The target is 7,8-dihydroneopterin aldolase from Imperialibacter, an enzyme of folate biosynthesis.

Target sequence: MQGKIALKGLMFHSFHGVHSFERERGNDFRIDLVFQTDISKAALSDKLADTLDYEEVYQIVAEIMEVPVNLLEHLAYKISEKLFEEYTEVKILDITVAKILPPLEGRCEESSVSLVRHR

The binder is a 124-residue nanobody, numbered sequentially rather than by an antibody scheme.

Starting sequence: QVQLQESGGGLVQAGGSLKLSCTASGLTSDITVLGWFRQIARKKREFVASISADGRYTNYLDSVKGRFIISRDDAKNTLYLQMNSLKPEDTAVYYCAALEGIRRVNRPESYDYWGQGTQVTVSS

Predicted structure:
């Protein structure tokens, strides 16, 4: 039974960006994760060990968000790499990294990078 | 019941090689990952390497990448750790471990079954 496990709307105030004021003041970021995985065992067993523990996933993302980088693409790459390294049962991951109200001349609600990775 | 037993530890000079073995019995289809950890006295167990139960995916501590090779022989139910270019900081008790389910492979808390350990001592 293939299913999707999602952790959407993880919000962080972090200091990623190329501009010095971004490194000093920070921006708000949203991380969305969707894992495509077999949910059959957890569905039948009702055991936490048989599914992705979203508290563990949050901690992995939080650690990465603490270390400033320049580009959203790099951030998305780093998060996805770590999740694949730590969870061998994850085969497909969709990730979106969004900077909320990015510093542009005009009004913009977010700038984002989305990628889908296959193991 | 799952039982794990390490062997192959010993004393080796820096730059040398050693191959650890872990024989496993009672492994079920619920086992998803096998791994090696190491422990220096009074410190927490440190992740060294892991391999998925199907043998397709490996992970390594950064400081051992390129020097250590994890492998398994399904016919013998045996997990191996080939350790090359050994350094004094590799001195530790080495443990094999088995993980059920979907958890972080580099955390000792994720692993359900453990061996008793084998001492590796690397002299300068």
């Amino acid at each position: 039974m293939q299913g999707k496990i999602a952790l959407k709307g993880l919000m962080f105030h972090s200091f990623h960006g190329v501009h010095s004021f971004e490194r000093e003041r920070g921006n708000d970021f949203r991380i969305d994760l969707v894992f495509q995985t077999d949910i059959s065992k957890a569905a039948l067993s009702d055991k936490l060990a048989d599914t992705l523990d979203y508290e563990e996933v949050y901690q992995i993302v939080a650690e990465i968000m603490e270390v400033p980088v320049n580009l959203l693409e790099h951030l998305a790459y780093k998060i996805s790499e770590k999740l694949f390294e730590e969870y061998t049962e994850v085969k497909i991951l969709d990730i979106t990294v969004a900077k909320i109200l990015p510093p542009l001349e005009g009004r913009c609600e977010e700038s984002s990078v989305s990628l889908v990775r296959h193991r | 019941q799952v039982q794990l037993q390490e062997s192959g530890g010993g004393l080796v000079q820096a730059g040398g090689s050693l191959k650890l073995s872990c024989t496993a019995s009672g492994l079920t289809s619920d086992i998803t990952v096998l791994g090696w950890f190491r422990q220096i006295a009074r410190k927490k167990r440190e992740f060294v390497a892991s391999i998925s139960a199907d043998g397709r995916y490996t992970n390594y501590l950064d400081s051992v990448k390129g020097r250590f090779i994890i492998s398994r022989d399904d016919a013998k139910n045996t997990l191996y750790l080939q350790m090359n270019s050994l350094k004094p900081e590799d001195t530790a008790v080495y443990y094999c471990a088995a993980l059920e389910g979907i958890r972080r492979v580099n955390r000792p808390e994720s692993y359900d079954y453990w061996g008793q350990g084998t001492q590796v001592t690397v002299s300068s």

The site spans target helices carrying Ala49, Asp50, Glu56 and Glu86, and loops carrying Leu52, Tyr87 and Glu89. The binder's CDR3 makes most of the starting contacts. Every structure and outcome here comes from computational prediction, not measurement.

## Mutant 1

Q: Does I102F, in CDR3, strengthen predicted binding?

A: No, it stays about the same. Like isoleucine, phenylalanine hydrogen-bonds backbone to backbone with target Ala49 and packs against Thr51, Leu52 and Glu89. It trades target Asp50 for Thr37, Tyr87 and Val90, but the wider reach brings no advantage. The start remains the working design.

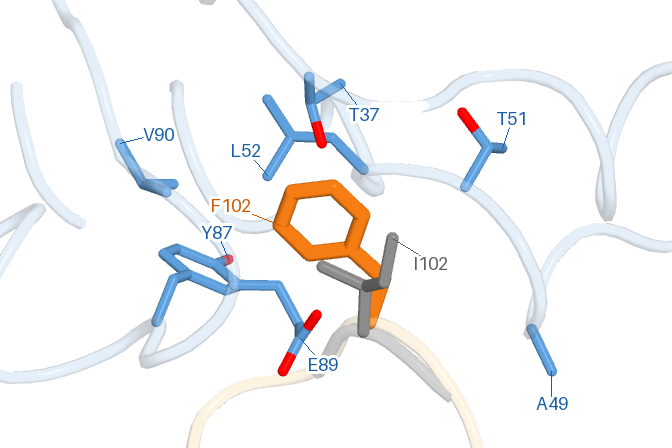
I102F near target Ala49, Leu52 and Tyr87, with the old side chain gray, the new one orange and target residues blue. Throughout, dashed lines are the polar contacts of just the one model drawn; some don't hold up in repeat predictions, and the text doesn't count them.

## Mutant 2

Q: What do I102L and R104Y, both in CDR3, do to the modelled complex's strength?

A: They weaken it greatly, and the binder cannot be placed reliably. Leucine reshapes the side chain beside target Leu52, while tyrosine removes the charge that paired with target Glu86. Either could be responsible, and neither is kept.

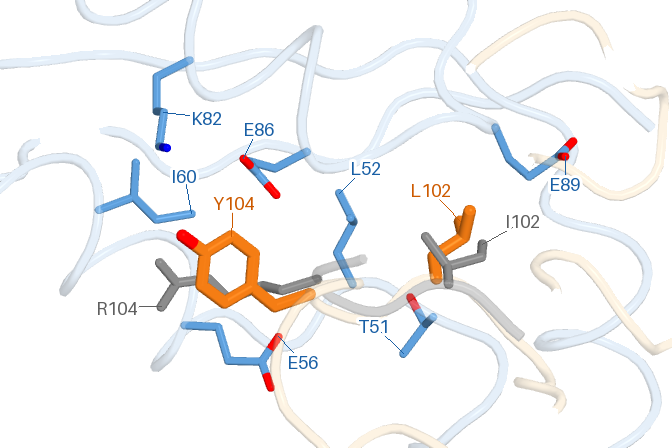
I102L and R104Y near target Leu52, Glu56 and Glu86.

## Mutant 3

Q: What is the net predicted effect on binding of R103S, in CDR3?

A: A large loss, with no dependable binding geometry. Binder Arg103 only grazes target Ala49, Glu56, Glu86 and Tyr87, so its contacts do not explain this. A long, positive side chain may suit the acidic surroundings. Arginine stays.

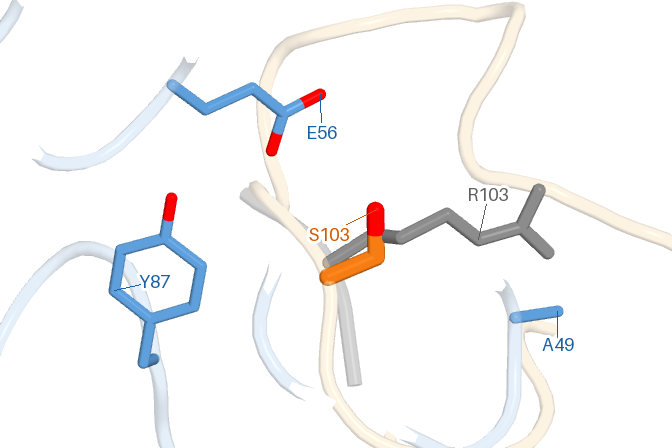
R103S near target Ala49, Glu56 and Tyr87.

## Mutant 4

Q: Do Y57N in CDR2 and G101L in CDR3 make this a better binder in the prediction?

A: No, a far worse one, of uncertain placement. Asparagine removes the ring that rested against target Arg119. Leucine adds bulk where glycine brushed target Ala49, Asp50 and Glu89. Their effects cannot be separated, and both are dropped.

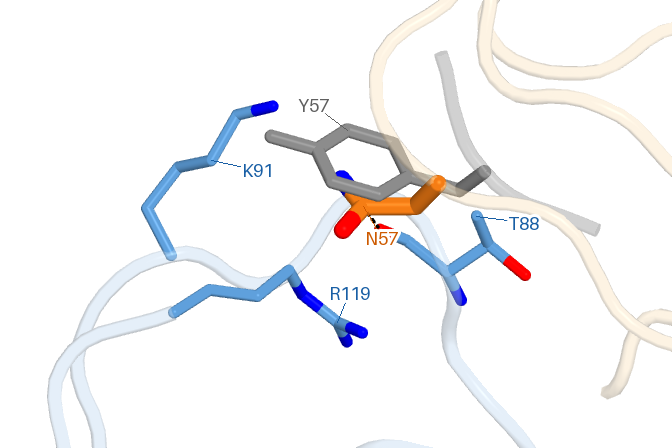
Y57N near target Thr88, Lys91 and Arg119.

## Mutant 5

Q: Do I102V and R103K strengthen predicted binding?

A: No, binding gets weaker and the docking becomes doubtful. Valine is shorter and may cover target Leu52 less well, while lysine keeps arginine's charge but offers fewer hydrogen bonds. The working design is unchanged.

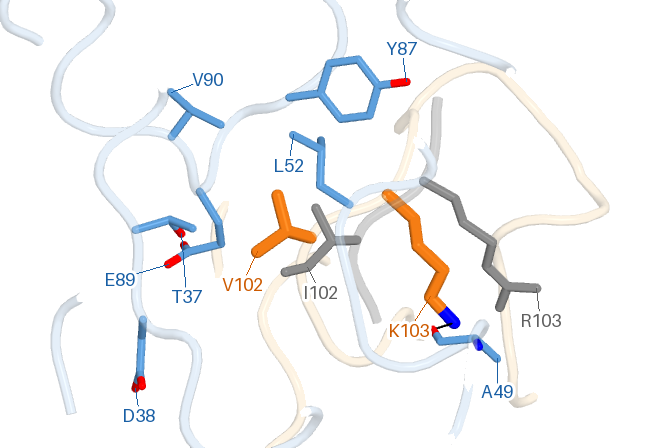
I102V and R103K near target Ala49, Leu52 and Tyr87.

## Mutant 6

Q: What does R104Y alone do to the modelled complex's strength?

A: It weakens it greatly, leaving no reliable arrangement. Binder Arg104 lies against target Glu56, Ile60 and Tyr87 and forms a salt bridge with Glu86. Tyrosine probably cannot replace that flexible stem and charged tip. This mutation could account for mutant 2 by itself, and it is discarded.

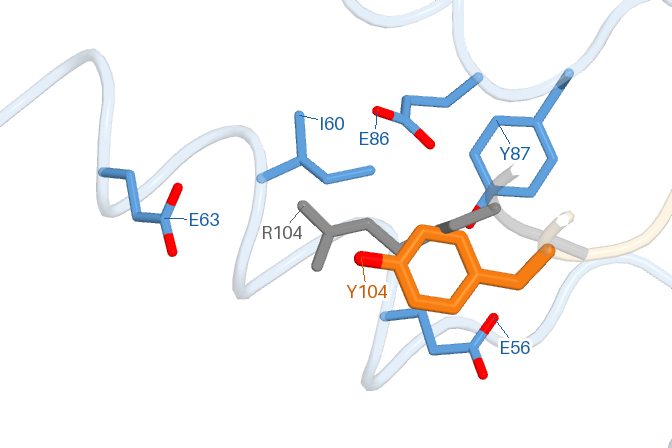
R104Y near target Glu56, Ile60, Glu86 and Tyr87.

## Mutant 7

Q: What is the net predicted effect on binding of N106P, in CDR3?

A: A net gain. Proline gives up asparagine's hydrogen bond to target Glu86 but still packs there, and binder Tyr57 gains contact with target Lys91. Proline may steady the loop, though the contacts do not establish this. This becomes the working design.

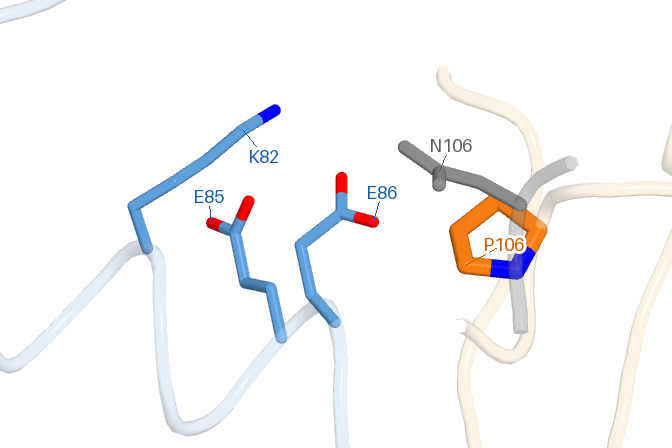
N106P near target Lys82, Glu85 and Glu86.

## Mutant 8

Q: Does Y57R make this a better binder in the prediction?

A: No, a far worse one, with no trustworthy placement. Binder Tyr57 packs against target Lys91 and Arg119. Arginine would plausibly be repelled by both, and it lacks the aromatic ring that mutant 4 also removed. Tyrosine stays.

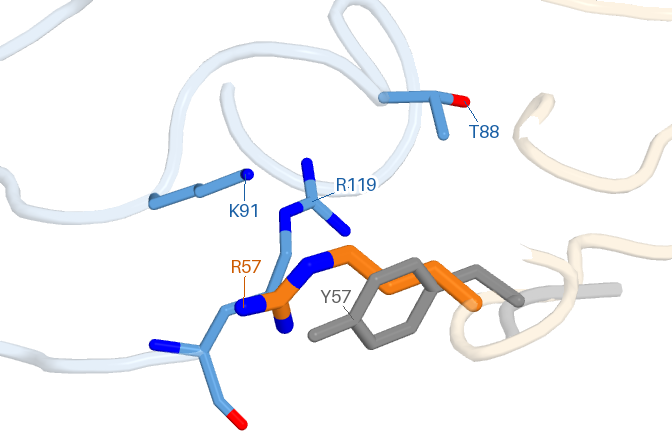
Y57R near target Thr88, Lys91 and Arg119.

## Mutant 9

Q: Do I102W and V105Y, both in CDR3, strengthen predicted binding?

A: No, binding gets much weaker and the geometry is unresolved. The original residues hydrogen-bond to the backbone of target Ala49 and Glu86, respectively. Either bulky ring might disrupt that close approach. Neither is kept.

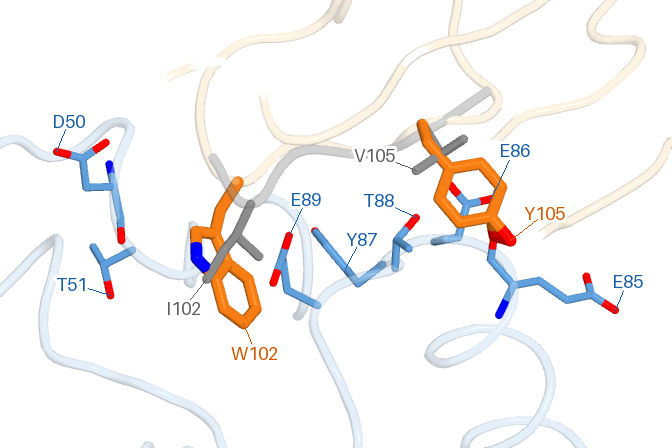
I102W and V105Y near target Thr51, Glu86 and Glu89.

## Mutant 10

Q: What does I102F do to the modelled complex's strength with binder Pro106 present?

A: Nothing notable. Phenylalanine keeps isoleucine's contacts and adds target Thr37, Tyr87 and Val90, while binder Arg103 settles against target Ala49. Again, more contact is not enough, and the working design stands.

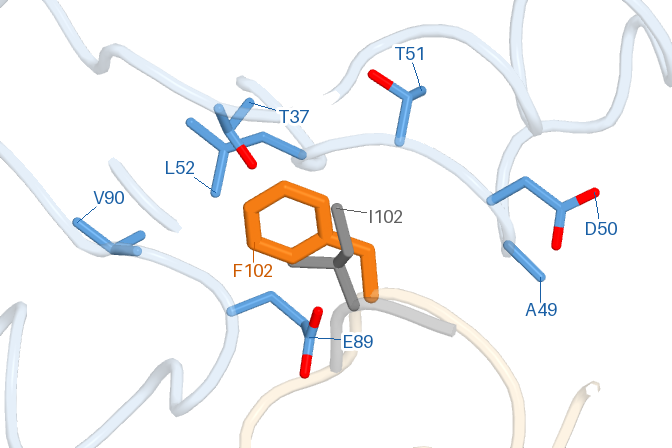
I102F near target Thr37, Leu52 and Val90.

## Mutant 11

Q: What is the net predicted effect on binding of I102F with P106S?

A: A net gain. Phenylalanine packs as in mutant 10. Where proline only packed, serine hydrogen-bonds to target Glu86 through both side chain and backbone. Binder Ser52 meets target Thr88, and binder Arg104 gains a backbone hydrogen bond to target Glu56, though it nears the positive Lys82. Binder Tyr57 leaves target Lys91.

Since I102F alone is neutral, serine or the pairing probably supplies the gain. Asparagine also hydrogen-bonded here, so polarity alone does not explain it. Both mutations carry forward.

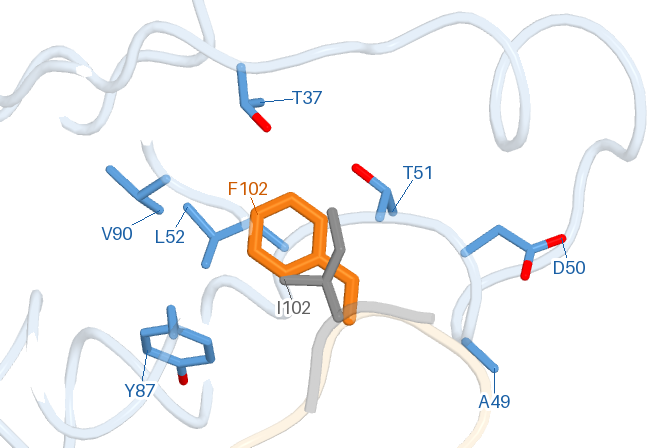
I102F near target Ala49, Leu52 and Tyr87.

## Mutant 12

Q: Do R103L, R104M, V105L and S110I, all in CDR3, make this a better binder in the prediction?

A: No, a far worse one, without a convincing dock. Binder Arg103 and Arg104 formed salt bridges with target Glu56 and Glu86, respectively. Binder Val105 lay against Glu86, and Ser110 skimmed Glu56. An oily replacement set probably suits this acidic surface poorly, though no single mutation can be blamed. All are dropped.

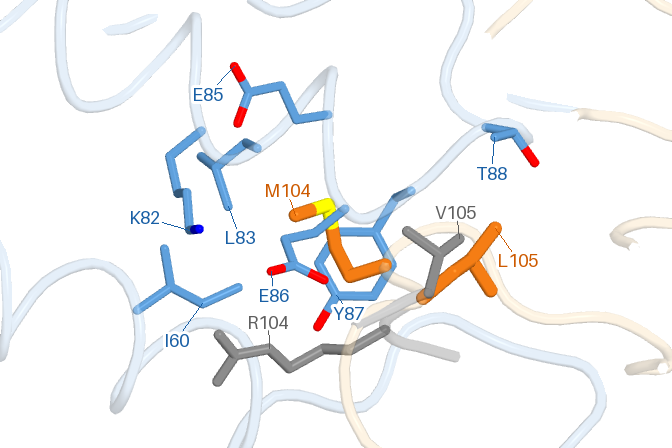
R104M and V105L, laid onto the earlier design's pose, near target Ile60, Glu86 and Tyr87.

## Mutant 13

Q: Does R103K alone strengthen predicted binding?

A: No, it stays about the same. Lysine only brushes target Ala49, Glu86 and Tyr87. Target Glu56 loses both its salt bridge to this position and its backbone hydrogen bond from binder Arg104. Set beside serine's loss, this suggests length or charge matters more than one particular bridge. The working design keeps arginine.

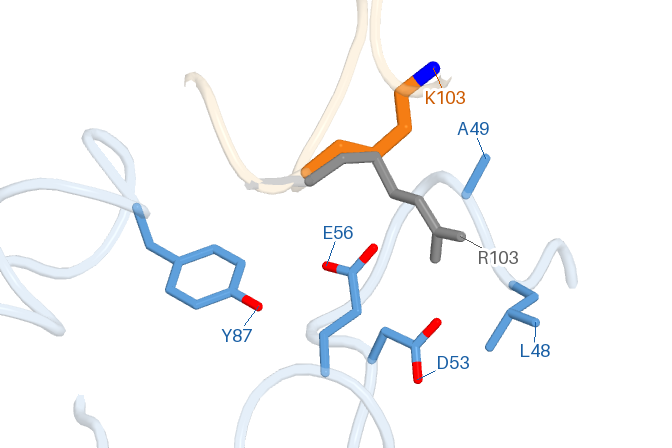
R103K near target Ala49, Asp53 and Glu56.

## Mutant 14

Q: What does G101Y do to the modelled complex's strength?

A: It weakens it greatly. Tyrosine packs against target Lys41, Ala49 and Asp50, where glycine made little contact. But binder Phe102 loses its backbone bond to target Ala49, and binder Ser52 leaves target Thr88. The rigid ring seems to displace the loop, and it is not kept.

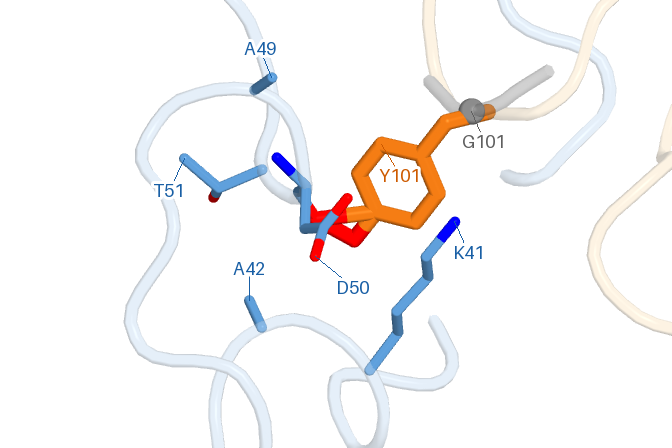
G101Y near target Lys41, Ala49 and Asp50.

## Mutant 15

Q: What is the net predicted effect on binding of V33A (CDR1), R56D (CDR2), G101K and V105K?

A: A large gain. Binder Lys105 keeps valine's backbone bonds to target Glu86 and adds a salt bridge with Glu89. Binder Lys101 packs on target Ala49, so this position can take a flexible side chain. Binder Ala33 gives up valine's contact with target Thr88, and position 56 has no lasting contact before or after.

Elsewhere, binder Arg103 hydrogen-bonds to the backbone of target Leu48 and Thr51, binder Tyr57 reaches target Thr88, and binder Thr32 leaves target Glu89. The lysines plausibly complement the acidic site, but no mutation is isolated. All four carry forward.

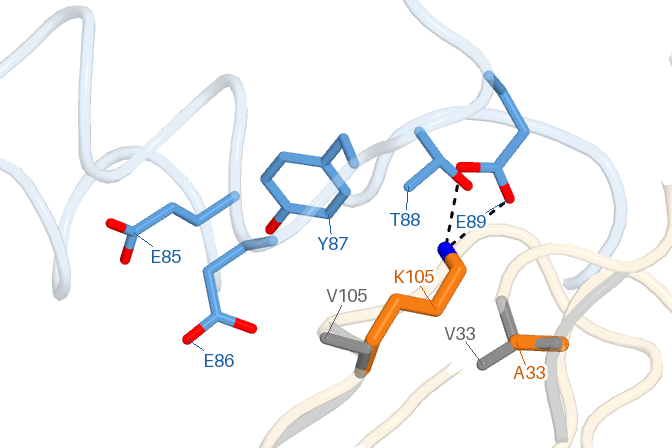
V105K and V33A near target Glu86, Thr88 and Glu89.

## Mutant 16

Q: Do E100R and K105R, both in CDR3, make this a better binder in the prediction?

A: No, a far worse one. Binder Arg100 bridges to target Asp50 but sits near the positive Lys41, which glutamate only grazed. Binder Arg105 retains the bonds to target Glu86 but trades the Glu89 bridge for contacts with Glu85. Binder Tyr57, Asn59 and Lys101 lose packing, while new bonds form to target Thr88, Glu89 and Lys91. Repulsion or the lost bridge may outweigh these additions. Neither mutation is kept.

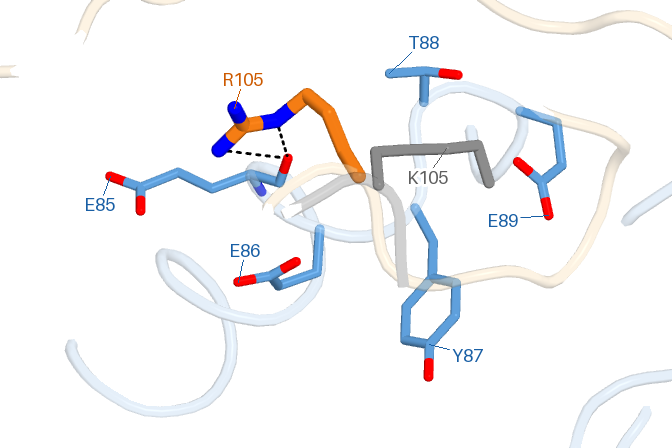
K105R near target Glu85, Glu86 and Glu89.

## What this target wants

Mutant 15 is the best design overall, with a confidently modelled interface and far better predicted binding than the start. It carries V33A, R56D, G101K, I102F, V105K and N106S.

Final sequence: QVQLQESGGGLVQAGGSLKLSCTASGLTSDITALGWFRQIARKKREFVASISADGDYTNYLDSVKGRFIISRDDAKNTLYLQMNSLKPEDTAVYYCAALEKFRRKSRPESYDYWGQGTQVTVSS

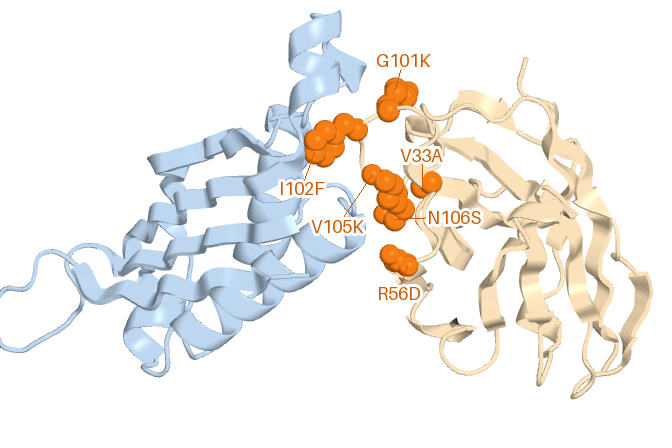
The final complex, with the target pale blue, the binder pale orange and side chains that differ from the start as orange spheres.

The predictions favor a positively charged CDR3 held by backbone hydrogen bonds to target Ala49 and Glu86. Binder position 102 suits isoleucine or phenylalanine against target Leu52. Position 103 suits arginine or lysine, and position 104 favors arginine paired with target Glu86. Serine at 106 also engages Glu86, in the best combination tried. Lysines at 101 and 105 belong to that combination, as does the unchanged Arg107, which bridges to target Glu56. Outside CDR3, the best design keeps binder Tyr57 against target Arg119 and binder Asp30 paired with target Lys41.

The predictions disfavor stripping CDR3 of its arginines, placing tyrosine at binder position 101 or 104, and adding positive charge beside the target's own lysines and arginines. Extra contacts alone do not ensure stronger predicted binding.